Client: The target is the Activator of Hsp90 ATPase homologue 1/2-like C-terminal domain-containing protein from the Bacteroidota/Chlorobiota group.

Target sequence: MQHYDWSQFTKRIDINASLKDIFNAWSTQAGLEKWFLRTASFLTEEGKKRGKSDHVQQGDQYKWLWYGYSDDTAENGKVLDTNQVDTIQFSFAGDCIVTVTIKKEGGTHIVELTQSEIPTTDEAKAKYHLDCMAGWTFYLANLKSILESGPDLRNKNESLKGMLNS

Starting nanobody, numbered sequentially: QVQLQESGGGLVQAGGSLRLSCAASGYTISFGLGAWYRQAPGKEREFVAAISILGSHVYADSVKGRFTISRDNAKNTVYLQMNSLKPEDTAVYYCAARLAFGWSDDDYWGQGTQVTVSS

In silico complex, binder last:
């Protein structure tokens, strides 16, 4: 009997902010840089730079950089789909798919993140399932902090190394 | 520059134990995943064990119950305790580290340490 699906995971967090603000936090360079990334560059499929406040579109290519790491450490991927309202989907961690949906439950907005199509080898369980789940847990908590007018939880002090929040 | 150095390998009789250490130097190590791999002569490198940033463990089926991975963050060191060793555990053992959450395609690798299990 299989008790756990290693090919996907879902994380949910309640955020007391408008749908528009939450969606912008996921769908613009400026939004992503407030809580998740040091640099969230997007290019159109034609290779043109997307404006910092422009909503990303299906087919945009991204290059993401994190605080605590050099520019040589970058995630590259694609925006796979978006309805421009409450759902955005992008590639992540190789060929995994991340789908973010914003729902309303009990008078508050819920950000629901599912990472799917995760390989199920023992190595991938560690690299793509457990490691990504831990990372998303931290960054979703930071998203809530930022959008509810709390502090940015990320470590930006380059003299501190090995922090979980970098 | 990040460098990983394995130690603790050697010759041991079947049923014995060894503890491998992977010490890191540089200022950008120990984020995310620490891992051990091994490669026997004429075979492809295979996954052995990993430990996540929050301390979760994953083991290959062939080593479950015999090997334990752990981490000492103050020493920037990942360990592999190998008990009940078998001749088929004979290999060069490599430690590997991943850079960051949402990472590049590159892992860092050590030079390897030989483990030989005599029958």
């Amino acid at each position: 009997m299989q008790h756990y699906d290693w090919s996907q995971f879902t994380k949910r967090i309640d955020i007391n902010a408008s749908l528009k603000d939450i969606f912008n936090a996921w769908s613009t360079q400026a939004g992503l840089e407030k809580w998740f990334l040091r640099t969230a560059s997007f290019l159109t499929e034609e290779g043109k730079k997307r404006g910092k406040s422009d909503h990303v579109q299906q087919g945009d290519q991204y290059k993401w950089l994190w605080y605590g790491y050099s520019d040589d450490t970058a995630e590259n991927g694609k925006v796979l789909d978006t309805n421009q309202v409450d759902t955005i989907q992008f590639s992540f961690a190789g060929d995994c798919i991340v789908t973010v949906t914003i729902k309303k439950e009990g008078g508050t907005h819920i950000v629901e993140l599912t990472q799917s199509e995760i390989p199920t080898t023992d190595e991938a369980k560690a690299k793509y399932h457990l490691d990504c789940m831990a990372g998303w847990t931290f960054y979703l908590a930071n998203l809530k902090s930022i959008l509810e007018s709390g502090p940015d939880l990320r470590n930006k002090n380059e003299s501190l190394k090995g922090m979980l929040n970098s | 520059q990040v460098q990983l150095q394995e130690s603790g390998g050697g010759l041991v009789q079947a049923g014995g134990s060894l503890r491998l250490s992977c010490a890191a130097s540089g200022y950008t190590i120990s984020f995310g995943l620490g891992a051990w791999y091994r490669q026997a002569p004429g075979k492809e490198r295979e996954f052995v064990a990993a430990i996540s940033i929050l301390g979760s463990h994953v083991y290959a089926d062939s080593v479950k119950g015999r090997f334990t991975i752990s981490r000492d963050n103050a020493k920037n060191t990942v360990y592999l305790q190998m008990n009940s060793l078998k001749p088929e555990d004979t290999a060069v053992y490599y430690c590997a580290a991943r850079l960051a959450f949402g990472w590049s395609d590159d892992d860092y690798w050590g030079q390897g340490t030989q483990v030989t299990v005599s029958s």

Consultant: All structures and binding outcomes here are predictions, with no measurements behind them.

Client: What does V58L do in the binder's CDR2?

Consultant: Predicted affinity decreases. V58 rests against target D122, K125 and A126, but the mutant cannot be placed confidently, so contacts offer no explanation.

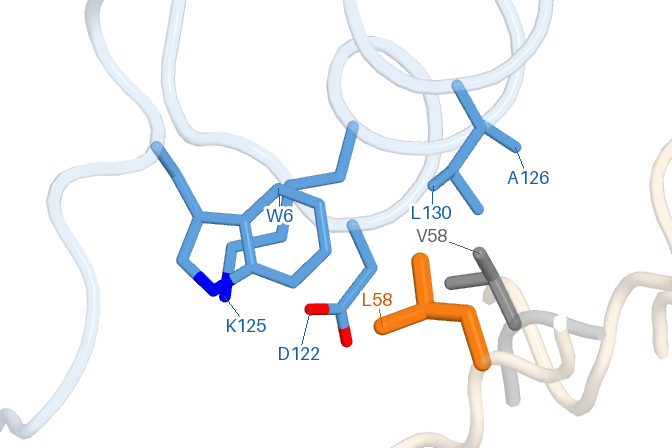
V58L near target W6, D122, K125 and A126, with the old side chain gray, the new orange and target residues blue. Only one of the repeated predictions is pictured each time, with dashes for its possible hydrogen bonds; the discussion ignores those that don't recur across predictions.

Client: And I29S/S56D/S104A?

Consultant: Predicted affinity increases, making this the best design so far. S29 turns a glancing contact with target G162 into a backbone hydrogen bond, D56 sits more firmly against target L130, and position 104 stays peripheral. No substitution can be credited individually.

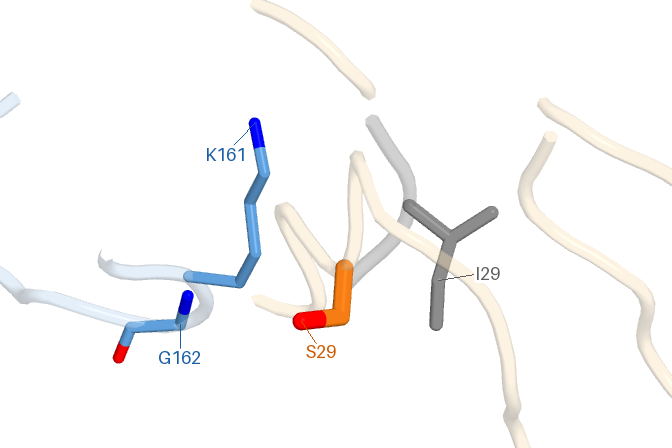
I29S beside target K161 and G162.

Client: Building on that, what about S30W/D56M/V58G?

Consultant: It lowers predicted affinity. W30 gains packing against target Y69 and S166, and M56 still meets L130, but G58 gives up D122, K125 and A126. That loss may outweigh the gain.

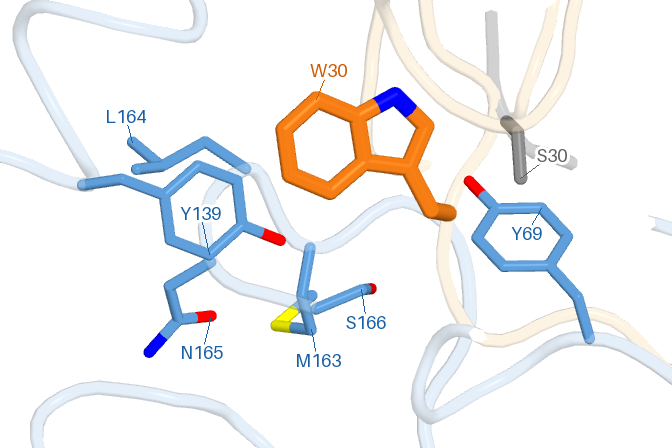
S30W with target Y69, Y139 and S166.

Client: What if D107R reverses a charge in CDR3?

Consultant: Predicted affinity holds steady, so D107 stays. Its salt bridge to target K127 disappears, while binder S29 and S30 gain hydrogen bonds. The bridge may be dispensable, or its loss offset.

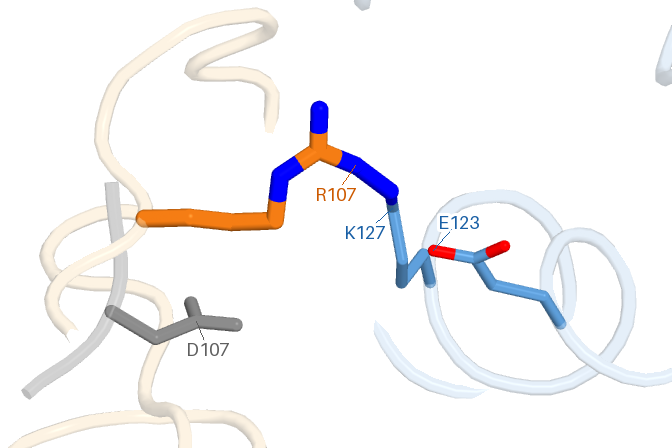
D107R near target E123 and K127.

Client: How does F101I fare?

Consultant: Predicted affinity falls. F101 nestles in a largely hydrophobic target pocket that includes F36, W66, F92, W136 and Y139. Isoleucine reaches only Y139 and L164, suggesting that a shorter, branched side chain cannot replace the ring.

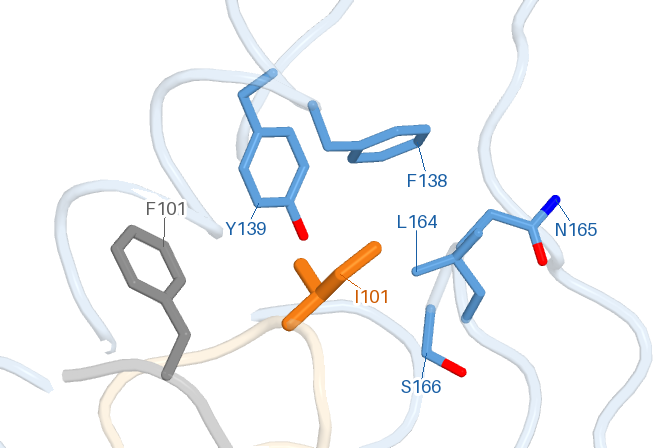
F101I, with the old binder overlaid on the new pose, near target Y139 and L164.

Client: And R98Y?

Consultant: There is little change in predicted affinity, and R98 remains. Tyrosine still lies against target K127 but loses the salt bridge to D131. Removing a positive charge beside K127 may compensate.

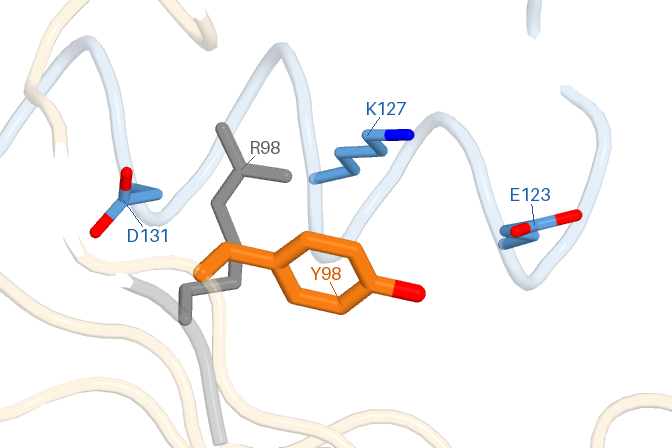
R98Y with target E123, K127 and D131.

Client: What happens with W103T?

Consultant: Predicted affinity rises, and T103 is carried forward. Either residue hydrogen-bonds to target E75 through its backbone, but binder T28 and G102 now form backbone bonds with target G162 and A93, respectively. Removing the bulky ring may let the loops settle differently.

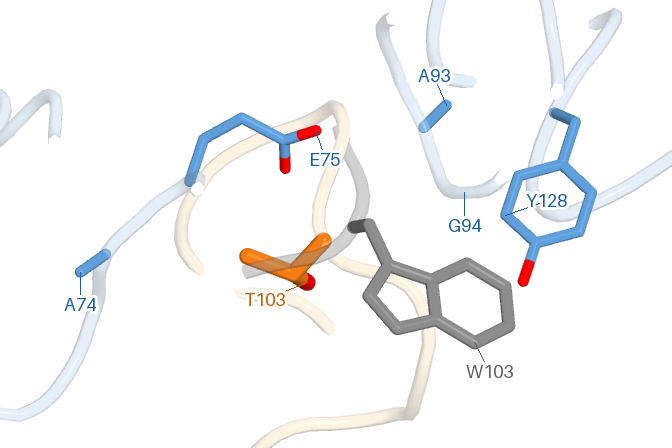
W103T near target E75, A93 and Y128.

Client: What about R98D?

Consultant: This mutant decreases predicted affinity. Contact with target K127 persists, but the salt bridge to D131 gives way to neighboring negative charges. Since tyrosine is tolerated, repulsion seems a likelier cause than the missing bridge.

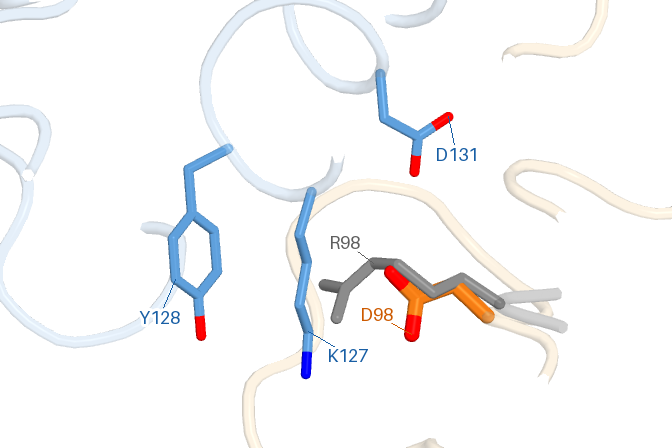
R98D beside target K127, Y128 and D131.

Client: And V58S/R98E/F101M together?

Consultant: Predicted affinity drops sharply. S58 trades valine's packing for a hydrogen bond to target D122's backbone, E98 puts an acid beside target D131, and M101 keeps most pocket contacts. Binder T28 and G102 also lose their backbone bonds. Repulsion and lost packing plausibly both contribute.

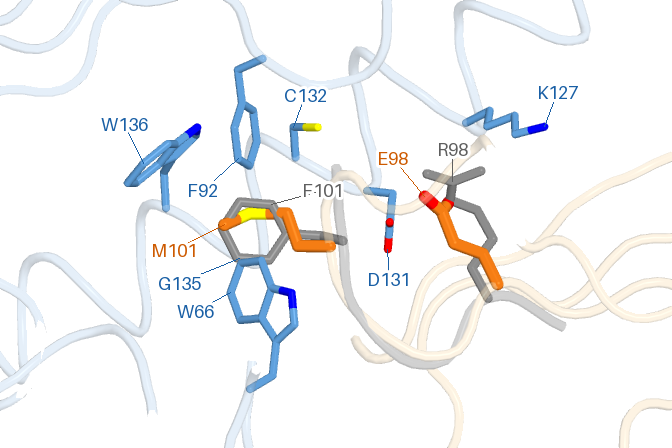
F101M and R98E with target F92, K127, D131 and W136.

Client: Does D105E matter?

Consultant: Predicted affinity is essentially unchanged, so D105 stays. Aspartate has no lasting target contact, and glutamate only grazes K127. Binder D106 gains a salt bridge to that lysine, without evident benefit.

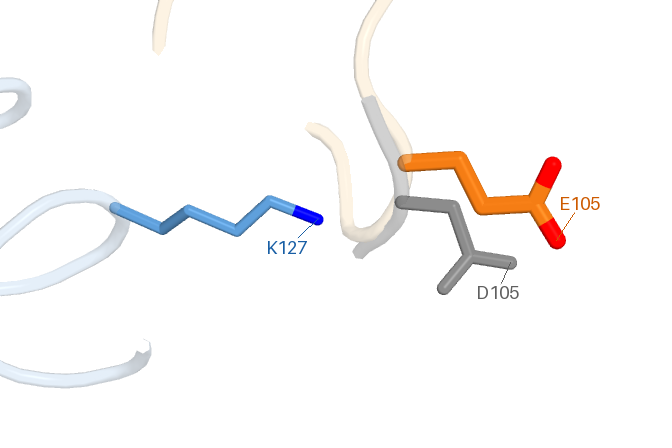
D105E near target K127.

Client: How about S30Y/V58D/T103Y?

Consultant: A large decrease in predicted affinity follows. Beforehand, S30 and T103 hydrogen-bond to target Y69 and E75, and V58 lies against target D122. An acid at 58 might repel D122, but without a reliable modelled arrangement that is conjecture.

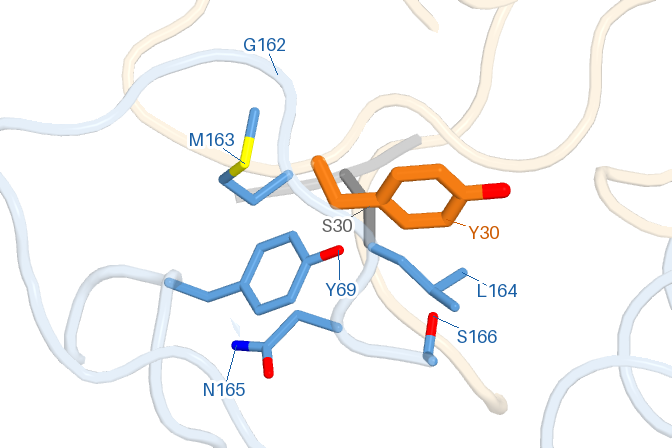
S30Y with target Y69, G162 and M163.

Client: And L99V?

Consultant: It leaves predicted affinity about level, and L99 is retained. Both residues lean on target Y69 and hydrogen-bond to it through their backbone, so leucine's extra length appears unnecessary.

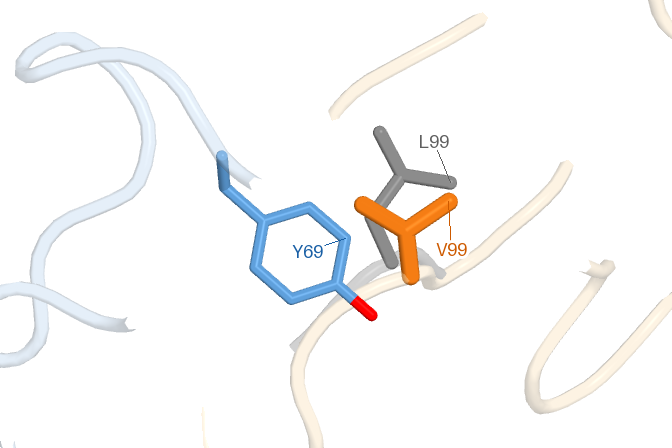
L99V beside target Y69.

Client: What does G102Y do?

Consultant: Predicted affinity decreases. Tyrosine gains contact with target W66, A74, E75 and F92, but glycine's backbone bond to A93 goes, as does binder T28's to G162. The ring may disturb the loop's fit.

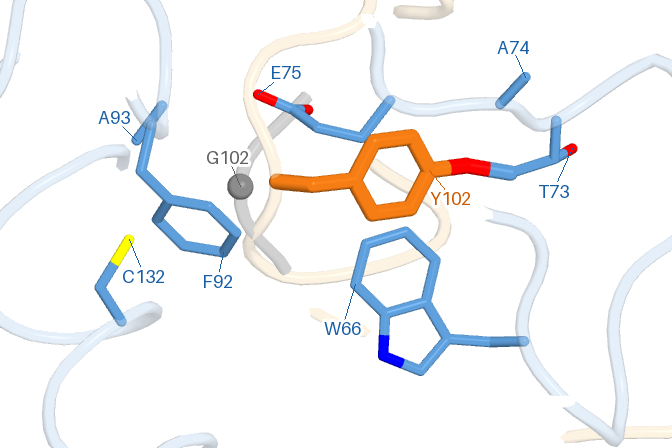
G102Y among target W66, E75, F92 and A93.

Client: What about V58L again, on the best design so far?

Consultant: Here predicted affinity increases, and L58 is kept. Leucine holds target D122, K125 and A126 while exchanging L130 for W6. Binder R45 gains a salt bridge to target E123, although Y37 loses its hydrogen bond there. Leucine's longer reach may help, but given its earlier result, the benefit apparently depends on the intervening substitutions.

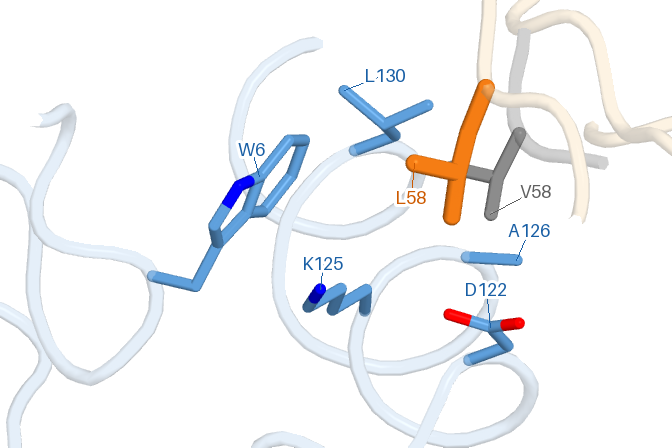
V58L with target W6, D122, K125, A126 and L130.

Client: From there, S52N/L58A/T103R?

Consultant: Predicted affinity barely moves, so none is adopted. N52 swaps target L130 for a hydrogen bond to D131, and R103 bonds to target A74's backbone, where threonine only brushes past. A58 retains just A126. Gains and losses may cancel.

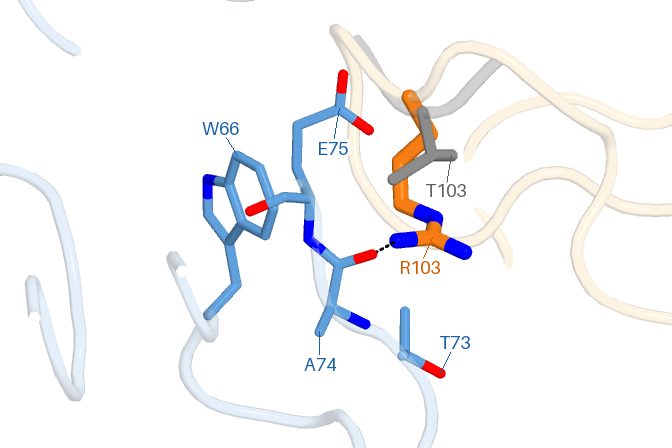
T103R near target T73, A74 and E75.

Client: And S52R/L99V/F101W?

Consultant: Predicted affinity decreases steeply. R52 leaves target L130 for a salt bridge with D131, V99 keeps Y69, and W101 stays in the pocket but loses W66 and D131. Binder L33 also loses D131. Since L99V alone is neutral in an earlier design, crowding by R52 or W101 is plausible.

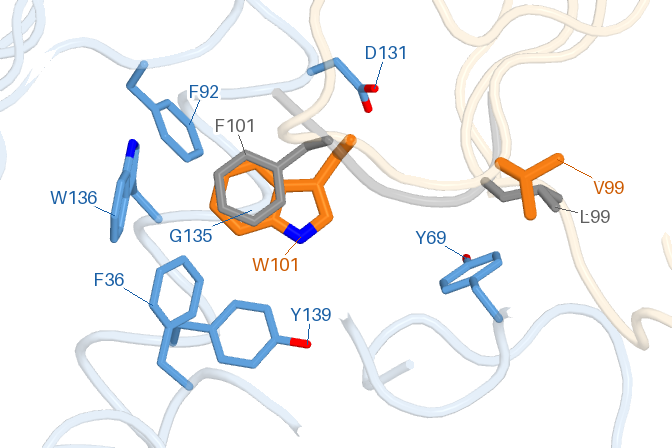
F101W and L99V with target F36, Y69, F92 and W136.

Client: What about L33V in CDR1?

Consultant: Predicted affinity goes down. Valine keeps target A126 and D131, adding a backbone bond to the latter, but no longer reaches K127. Binder L58 also loses W6 and A126, so the shorter side chain may loosen the fit along this helix.

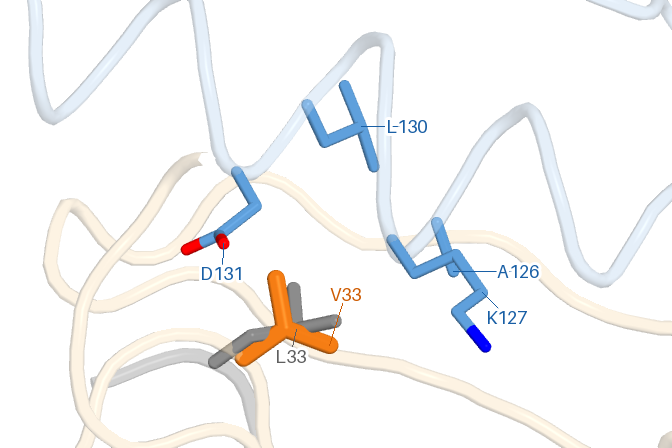
L33V beside target A126, K127 and D131.

Client: Which design is best overall?

Consultant: The one carrying I29S/S56D/V58L/W103T/S104A, whose predicted affinity is far above the starting nanobody's.

Its sequence: QVQLQESGGGLVQAGGSLRLSCAASGYTSSFGLGAWYRQAPGKEREFVAAISILGDHLYADSVKGRFTISRDNAKNTVYLQMNSLKPEDTAVYYCAARLAFGTADDDYWGQGTQVTVSS

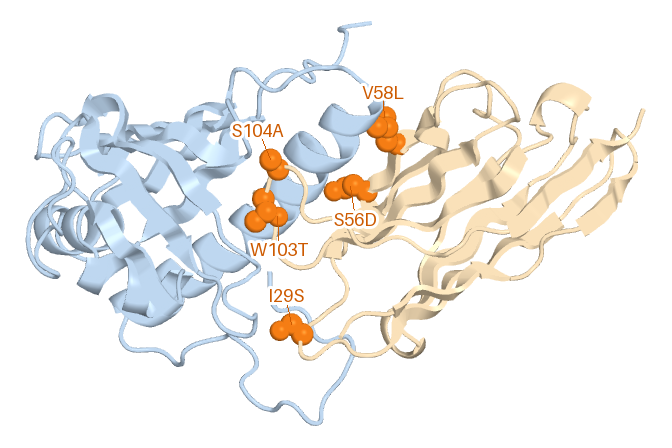
The final complex, with the target pale blue, the binder pale orange and substituted side chains as orange spheres.

Client: So what does this target want from a binder?

Consultant: The predictions favor phenylalanine at binder position 101, filling the target's aromatic pocket. Isoleucine is worse, while methionine and tryptophan appear only in unfavorable combinations. Along the target helix around A126, they favor leucine at binder 33 and, once the other retained substitutions are present, at 58.

In CDR3, they favor glycine at 102 and threonine over tryptophan at 103, apparently leaving the backbone free to bond with target A93. Binder 99 accepts leucine or valine against target Y69, and 98 accepts arginine or tyrosine. S29, D56 and A104 are supported only as a group, while the substitutions at 105 and 107 make little difference.

The predictions argue against an acid at 98 beside target D131, a bulky ring at 102 and a shorter side chain at 33. Glycine, serine and aspartate at 58 also look risky, though that evidence comes only from combined substitutions.